# Substitutions in a nanobody against a Methylobacterium DUF6894 protein

The target is a DUF6894 family protein from Methylobacterium: MAVSDPAEIAVGACGKVGKTSMPRRLYRFHCLGGGDAVFDLCGRWLSSIREVRQQADRVALALMIGVSCQDWTMWFVDVRDAAGRLVLMRAFTVVKVA

The starting binder is a nanobody, numbered sequentially along its chain: EVQLVESGGGLVQPGGSLRLSCAASGFTISSYNMGWFRQAPGQEREFVALIASIRGITDYSDSARGRFTISRDNAKNTVYLQMNSLKPEDTGVYFCAAKKEDATYDADEYDYWGQGTQVTVSS

Predicted complex (target, then binder):
């Protein structure tokens, strides 16, 4: 429950907004590759491009970890805002696995 | 040592067409996400079009969609912006930009910029 930063957010089911004073916007994180797609039907409420990039990396890593022995060189995360405008397009191959 | 050099700007009447070129040196354009941005006097830079490094996927601003086409020629290491059905509101300085890793409409995220080429659409 306690939050450590003024930009913190509480994220839950689609459309929920936390207690932060920073404006949040809805972003959808679709994973596309080679004619295949994993669409993000819920999206995520975030307040900065840094958070958006971090979330894109989490989504890519989750998919790569969950499907072993897959060639990811053609895959990318297509991040859109609520208006459908491109925010970020990030190739799986540039995502660092820590 | 990365350089982006825009060309092809000029004065054109409404409804006319122009093709902008962005010649890159110091890197291979297919490895970068390339974008075109424009800036009208007294305004911030505005996203126009991008071509992503991955598979050459393109996207456009709402104002450019249907009228402008971004493309690249990897052999010439050059990105193009074909602008058709030009309107006075398209007037401005057009900049080519390059970014590694991810493509975005946010101008503040781009690492390399050309000096720009002026496009003027006036009756």
């Amino acid at each position: 429950m306690a939050v450590s930063d003024p930009a913190e957010i509480a994220v839950g089911a689609c459309g929920k907004v936390g207690k932060t004073s920073m404006p949040r916007r809805l972003y959808r994180f679709h994973c596309l590759g080679g004619g295949d797609a994993v669409f993000d039907l819920c999206g995520r409420w975030l307040s900065s491009i840094r958070e958006v990039r971090q979330q894109a990396d989490r989504v890519a890593l989750a998919l790569m970890i969950g499907v072993s022995c897959q060639d990811w060189t053609m895959w990318f995360v297509d991040v859109r805002d609520a208006a459908g405008r491109l925010v970020l397009m990030r190739a799986f191959t540039v995502v660092k696995v820590a | 040592e990365v350089q982006l050099v825009e060309s092809g700007g000029g004065l054109v009447q409404p409804g006319g067409s122009l093709r902008l070129s962005c010649a890159a040196s110091g890197f291979t354009i297919s490895s970068y996400n390339m974008g075109w941005f424009r800036q009208a006097p007294g305004q911030e830079r505005e996203f126009v079009a991008l071509i992503a490094s991955i598979r050459g996927i393109t996207d456009y601003s709402d104002s450019a969609r249907g009228r402008f086409t971004i493309s690249r020629d990897n052999a010439k290491n050059t990105v193009y912006l074909q602008m058709n059905s030009l309107k006075p509101e398209d007037t401005g300085v057009y900049f080519c930009a390059a970014k590694k890793e991810d493509a975005t409409y946010d101008a503040d995220e781009y690492d390399y910029w050309g000096q720009g080429t002026q496009v003027t659409v006036s009756s």

All structures and changes in binding described here are computed predictions, and none has been measured.

## 1. Glu101→Ala and Thr104→Ile

Both substitutions lie in the binder's CDR3, where Glu101 forms a salt bridge with target Arg90 and Thr104 hydrogen-bonds to the backbone of target Val87. Predicted binding is weaker, and the starting design remains the incumbent. The variant cannot be placed reliably on the target, so there are no new contacts to read, and neither substitution can be blamed alone.

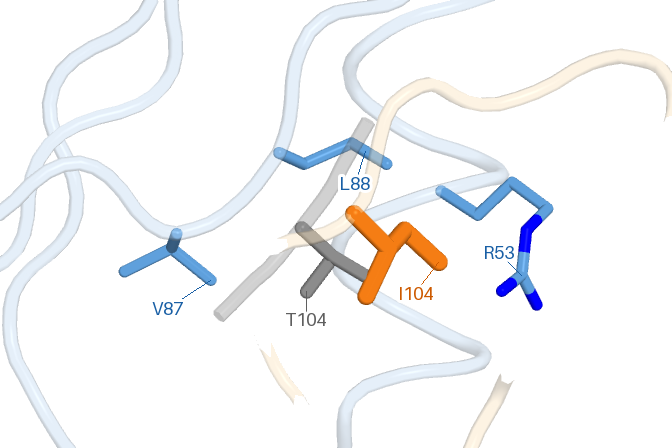
Thr104→Ile, with the old side chain in gray, the new one in orange, and target Arg53, Val87 and Leu88 in blue. Only one of the repeated predictions is pictured each time, with dashes for its possible hydrogen bonds; some don't hold up in repeat predictions, and the text doesn't count them.

## 2. Tyr105→Val

Tyr105, in CDR3, rests against target Leu86 and Val87, where a loop runs into a strand. With valine the modelled interface improves greatly, and this variant becomes the incumbent. Val105 packs against target Val87 and makes a backbone-to-backbone hydrogen bond with it. A small, β-branched residue favors an extended backbone, which probably helps CDR3 pair with the target strand.

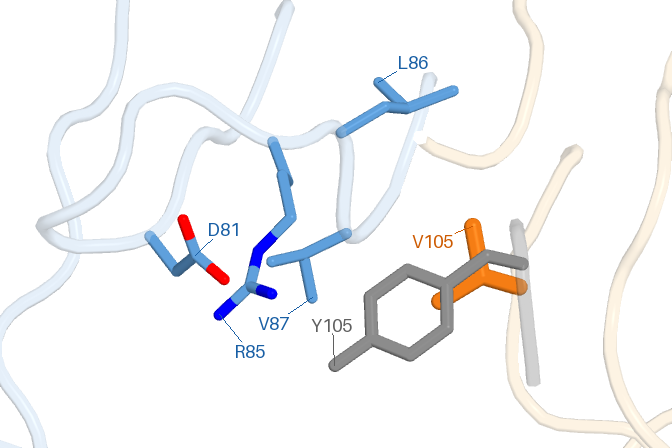
Tyr105→Val beside target Asp81, Arg85, Leu86 and Val87.

## 3. Thr104→Ile

This substitution now comes alone, removing the CDR3 hydroxyl that bonds to the backbone of target Val87. Predicted binding is stronger, and Ile104 is carried forward. It lies against target Ile49, on a helix, and Leu88, on the strand. Covering these hydrophobic residues apparently outweighs losing the hydrogen bond, along with the salt bridge from binder Glu101 to target Arg90. The setback in variant 1 may therefore reflect Ala101, or the tyrosine then still at 105.

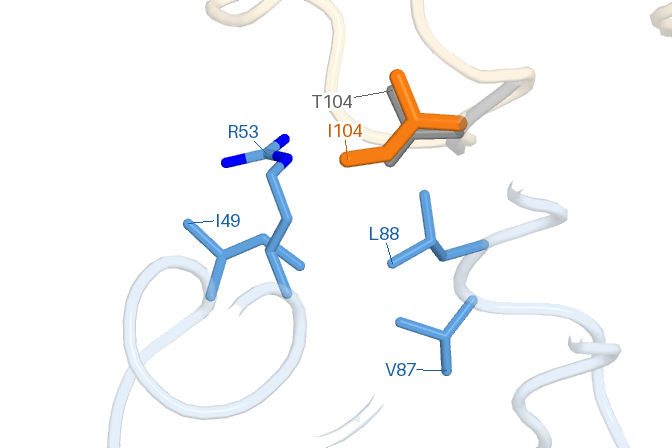
Thr104→Ile among target Ile49, Arg53, Val87 and Leu88.

## 4. Arg55→Gln

In CDR2, Arg55 leans on Met74 in a target loop. Predicted binding is essentially unchanged, so the incumbent keeps arginine. Gln55 still touches Met74 and adds a hydrogen bond to its backbone. Elsewhere, binder Asp62 reaches target Arg85, while binder Asp102 leaves target Leu88. The positive charge at 55 seems dispensable.

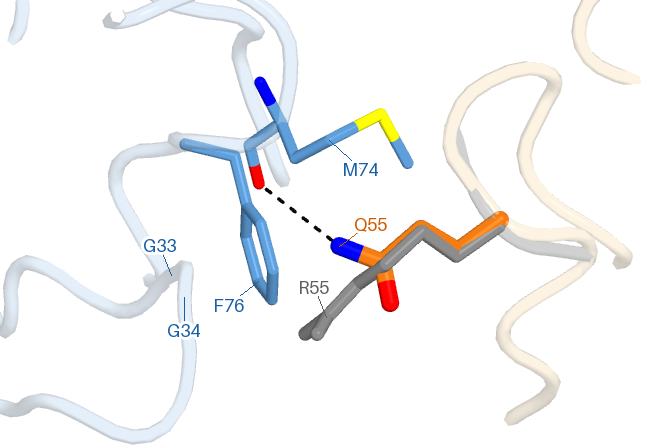
Arg55→Gln near target Gly33, Gly34, Met74 and Phe76.

## 5. Asp102→Tyr

Asp102 of CDR3 forms salt bridges with target Arg53 and Arg90 and packs against target Leu88 and Arg90. The modelled interface deteriorates, and aspartate stays. Tyr102 lies against the arginines but cannot balance their charge, which is the likely cost. Binder Glu101 gains a backbone hydrogen bond to Arg90, and binder Lys99 no longer sits close to the like-charged Arg53, but these changes evidently do not compensate.

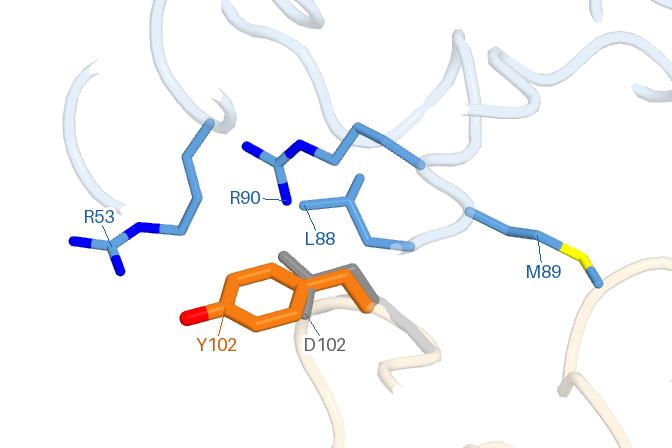
Asp102→Tyr with target Arg53, Leu88, Met89 and Arg90.

## 6. Asp59→Trp

The CDR2 residue Asp59 pairs with target Arg80 and touches target Leu86. Tryptophan gives weaker predicted binding and is not kept. Its ring spreads over target Arg80, Arg85 and Leu86, and binder Ala103 gains packing against target Met89. However, the salt bridge is gone, binder Leu50 loses Leu86, and binder Asp102 loses target Leu88. Bulk appears a poor exchange for charge here, and may also displace neighboring contacts.

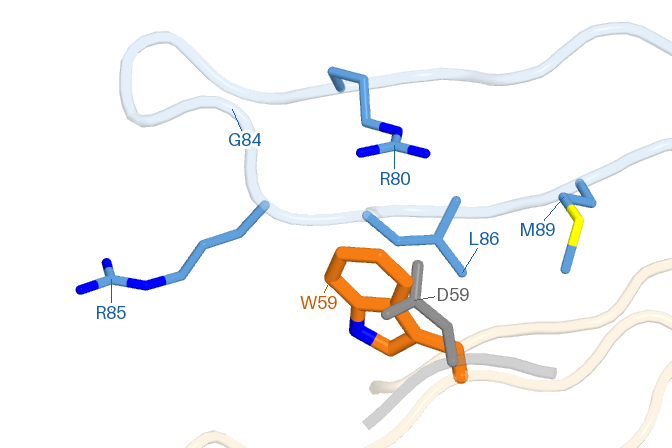
Asp59→Trp with target Arg80, Arg85, Leu86 and Met89.

## 7. Ile54→Leu and Glu101→Phe

Ile54 of CDR2 nestles against target Met74, Trp75 and Phe76, whereas Glu101 of CDR3 now only grazes target Arg90 and Val94. Predicted binding is much weaker, and both substitutions are dropped. Leu54 retains only Phe76, and Phe101 hardly reaches Val94. The reduced packing at 54 is a plausible cause, although this variant cannot separate it from the loss of the acid at 101.

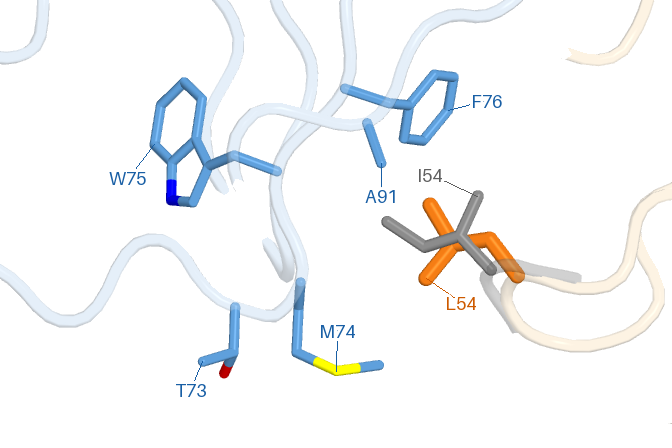
Ile54→Leu beside target Met74, Trp75, Phe76 and Ala91.

## 8. Ile54→Arg

Here Ile54 alone is replaced, at its site against target Met74, Trp75 and Phe76. The modelled interface deteriorates sharply, and the incumbent stands. No dependable bound arrangement emerges. Presumably a long, charged side chain is hard to accommodate on this largely nonpolar patch.

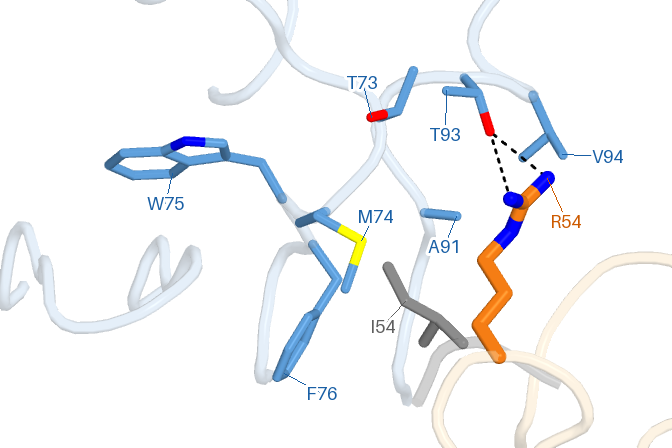
Ile54→Arg with target Met74, Trp75, Phe76, Ala91 and Val94.

## 9. Ile54→Asn

Asparagine, neutral and much nearer isoleucine in size, takes the same CDR2 position facing target Met74, Trp75 and Phe76. Predicted binding is again far weaker, so Ile54 is retained. The binder's placement is too uncertain to assign contacts. Since a compact polar residue fares badly too, hydrophobicity probably matters, and the leucine in variant 7 hints that shape may matter as well.

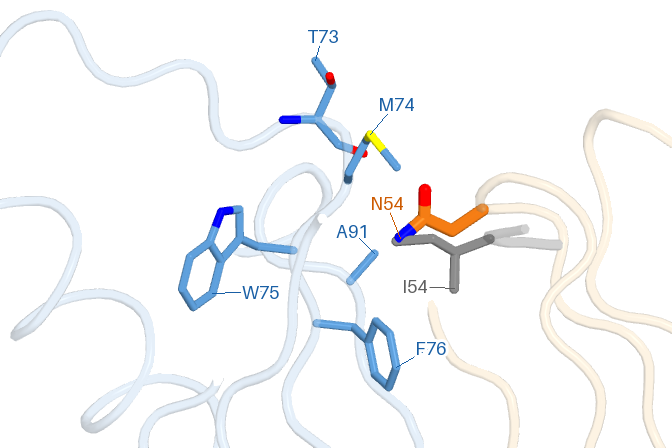
Ile54→Asn near target Met74, Trp75, Phe76 and Ala91.

## 10. Glu101→Ile

In the incumbent, Glu101 of CDR3 makes only glancing contact with target Arg90 and Val94. Isoleucine weakens predicted binding and is set aside. It does pack against Val94, so the direct contacts do not explain the result. One possibility is that glutamate contributes a longer-range attraction to the target's arginines even without a salt bridge.

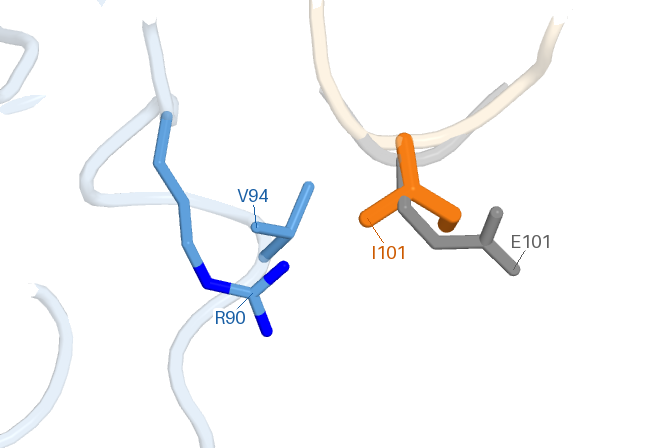
Glu101→Ile beside target Arg90 and Val94.

## 11. Ile57→Leu and Lys99→Ile

Ile57 of CDR2 packs against target Phe76 and Met89, while Lys99 of CDR3 holds its positive charge close to target Arg53. The modelled interface improves, and the double variant becomes the incumbent.

Leu57 keeps the same partners, and Ile99 merely brushes Arg53. Binder Glu101 now forms a salt bridge with Arg53 and packs against it and target Arg90. Removing the lysine plausibly relieves repulsion and frees the glutamate to engage the target, but a better fit at 57 could also contribute, and neither substitution is tested alone.

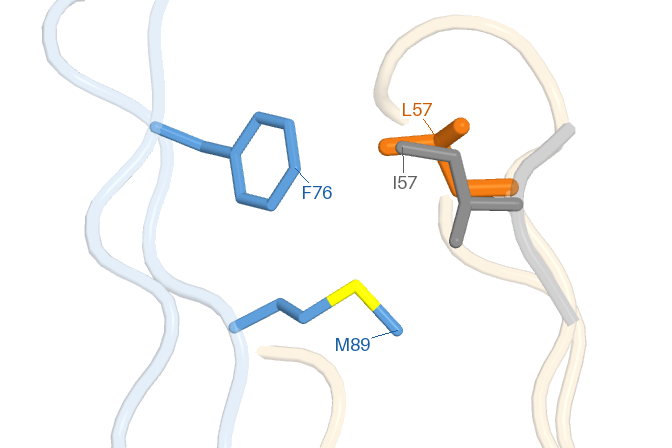
Ile57→Leu with target Phe76 and Met89.

## 12. Leu57→Trp

The new CDR2 leucine contacts Phe76 and Met89, both on target strands. With tryptophan, predicted binding is much weaker, and leucine stays. Trp57 touches Phe76 but not Met89. Binder Ile54 trades target Ala91 for Trp75, and binder Glu101 loses its packing against target Arg53. The indole is probably too large for a site that accepts leucine or isoleucine, and shifts the residues around it.

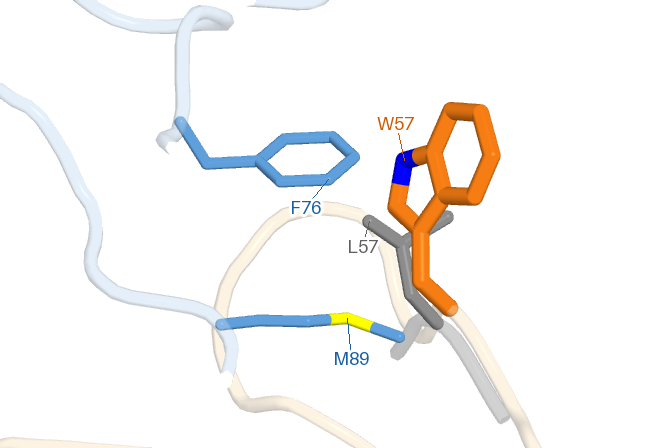
Leu57→Trp beside target Phe76 and Met89.

## 13. Ile104→Thr

This substitution restores the original CDR3 residue where Ile104 covers target Ile49 and Leu88. The modelled interface deteriorates markedly, so isoleucine remains. Thr104 recovers its hydrogen bond to the backbone of target Val87 but gives up the hydrophobic contacts, and binder Glu101 disengages from target Arg53. Together with variant 3, this suggests that nonpolar packing is worth more here than the hydrogen bond.

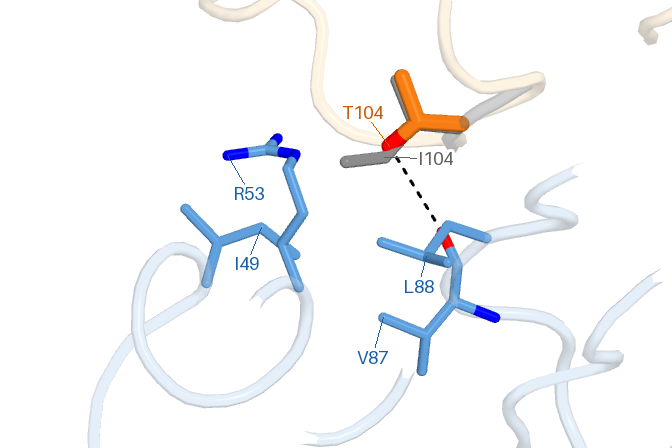
Ile104→Thr among target Ile49, Arg53, Val87 and Leu88.

## 14. Val105→Leu

In the incumbent, Val105 of CDR3 touches target Leu86 and Val87 and pairs with the Val87 backbone. Predicted binding is far weaker with leucine, which is not carried forward. Leu105 keeps only Leu86. Although binder Ala103 gains packing against target Met89, CDR2 loses the contact of Leu50 with Leu86 and the salt bridge from Asp59 to target Arg80. Neither leucine nor tyrosine makes the backbone bond, which suggests that strand pairing depends on valine's small size or β-branching.

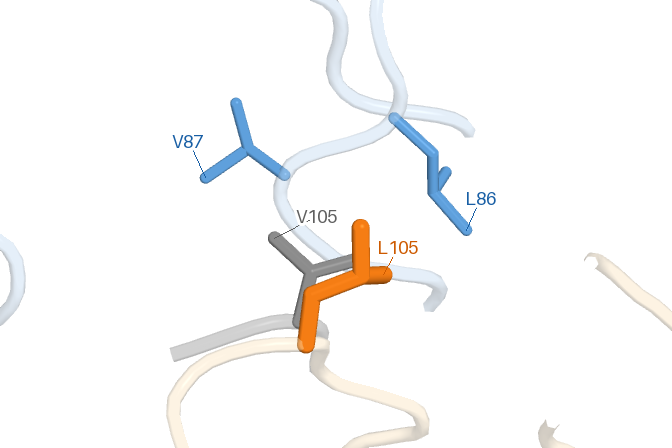
Val105→Leu with target Leu86 and Val87.

## 15. Arg55→Lys

Lysine preserves the charge of Arg55, the CDR2 residue lying on target Met74. The modelled interface deteriorates, and the incumbent is unchanged. Lys55 also lies on Met74, and the only contact lost is the packing of binder Glu101 against target Arg53. The local contacts offer no explanation, but positive charge alone seems insufficient to replace arginine.

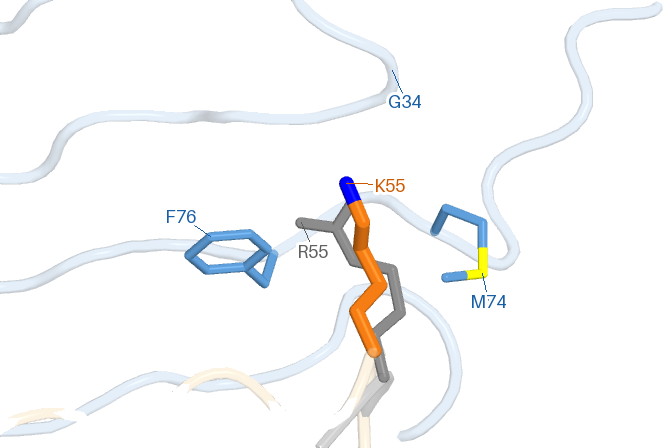
Arg55→Lys near target Gly34, Met74 and Phe76.

## 16. Asp102→Asn

Asp102 of CDR3 bridges target Arg53 and Arg90, and asparagine offers nearly the same shape without the charge. Predicted binding weakens greatly, so aspartate is kept. Asn102 packs against Arg90 and hydrogen-bonds to it, but the salt bridges disappear. Binder Glu101 also loses its hold on Arg53 and its packing against Arg90. As with tyrosine, the missing carboxylate is the likely cause, and it may organize this whole charged cluster.

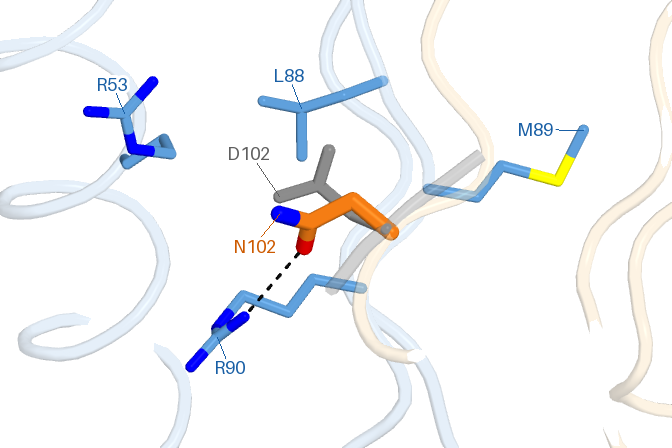
Asp102→Asn among target Arg53, Leu88, Met89 and Arg90.

## 17. Arg55→Val

A short hydrophobic side chain replaces binder Arg55 against target Met74. The result is weaker predicted binding, and arginine stays. Val55 maintains the Met74 contact, while binder Glu101 again loses its packing against target Arg53. As with lysine, simply touching Met74 appears not to be enough.

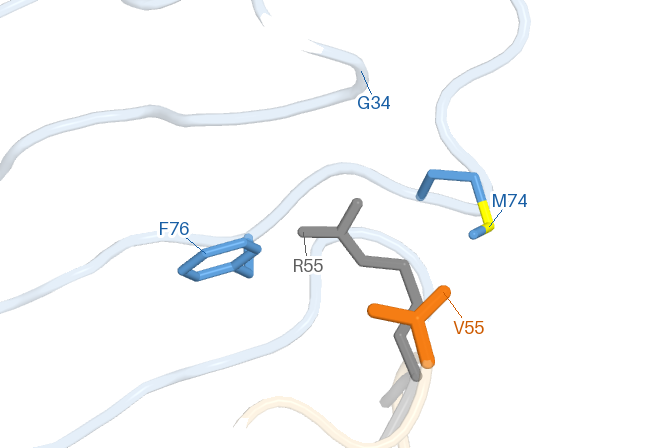
Arg55→Val beside target Gly34, Met74 and Phe76.

## 18. Arg55→Gln

Glutamine returns at the CDR2 position facing target Met74, this time in a binder carrying Leu57 and Ile99. Predicted binding is about level, and the incumbent holds. Gln55 once more packs against Met74 and hydrogen-bonds to its backbone. That bond, which neither lysine nor valine makes, may compensate for whatever arginine provides.

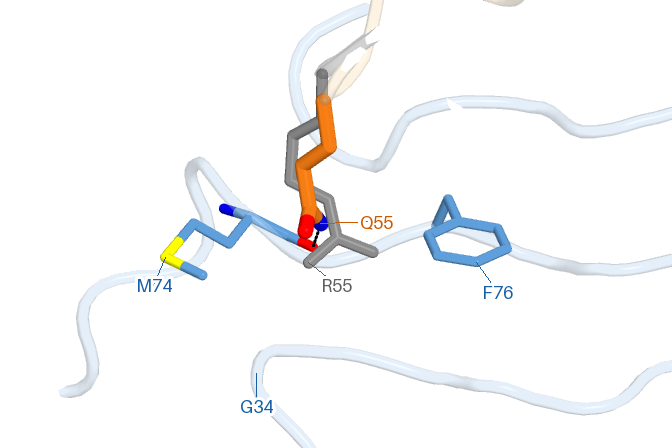
Arg55→Gln with target Gly34, Met74 and Phe76.

## 19. Asp102→Glu and Glu109→Ile

These CDR3 acids each form a salt bridge with target Arg53, and Asp102 also engages target Arg90. The modelled interface deteriorates severely, and neither substitution is kept. The variant has no trustworthy position on the target. Lengthening the acid at 102 might spoil its geometry, and removing the one at 109 might leave Arg53 less well balanced, but the effects cannot be separated.

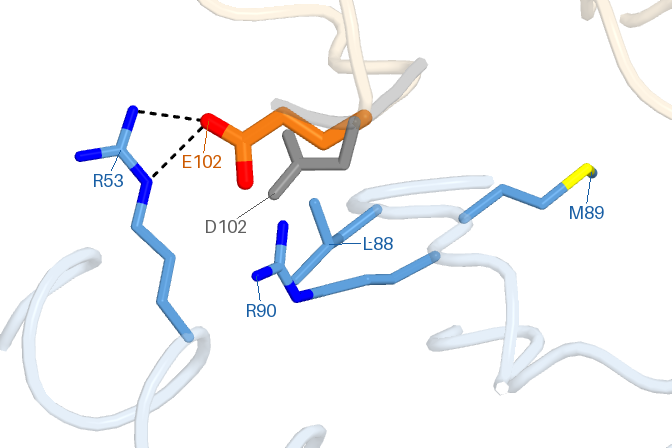
Asp102→Glu near target Arg53, Leu88, Met89 and Arg90.

## The final design and what the target wants

The best design is variant 11, which carries Ile57→Leu, Lys99→Ile, Thr104→Ile and Tyr105→Val. Its predicted binding is far stronger than that of the starting nanobody, and its interface is modelled with confidence.

Its sequence is: EVQLVESGGGLVQPGGSLRLSCAASGFTISSYNMGWFRQAPGQEREFVALIASIRGLTDYSDSARGRFTISRDNAKNTVYLQMNSLKPEDTGVYFCAAIKEDAIVDADEYDYWGQGTQVTVSS

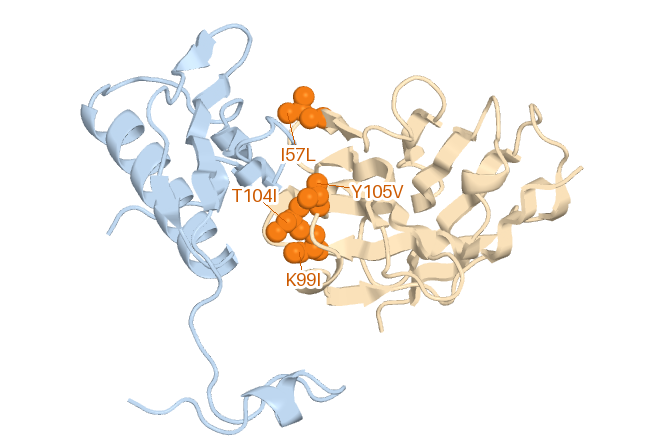
The whole final complex, with the target in pale blue, the binder in pale orange, and side chains that differ from the start as orange spheres.

The predictions favor a CDR3 that pairs with the target strand, with the backbones of binder Ala103 and Val105 bonding to target Met89 and Val87. Compact valine is much preferred to leucine or tyrosine at 105. At 104, isoleucine covering target Ile49 and Leu88 does better than a hydrogen-bonding threonine.

In CDR2, they favor medium-sized aliphatic residues: Ile54 against target Met74, Phe76 and Ala91, Leu57 against target Phe76 and Met89, and the unvaried Leu50 against target Leu86. Polar or charged residues at 54 and tryptophan at 57 carry large predicted penalties. Position 55 accepts arginine or glutamine more readily than lysine or valine.

Around this hydrophobic core, the predictions favor acids facing the target's arginines. Binder Asp59 pairs with target Arg80, binder Glu101 and Asp102 with target Arg53 and Arg90, and binder Glu109 with Arg53. The case is clearest for Asp102, whereas the support for Glu109, and for avoiding lysine at 99, comes only from double substitutions. Exchanging these acids for neutral or bulky side chains is disfavored in every such variant modelled, even when the replacement makes new packing contacts.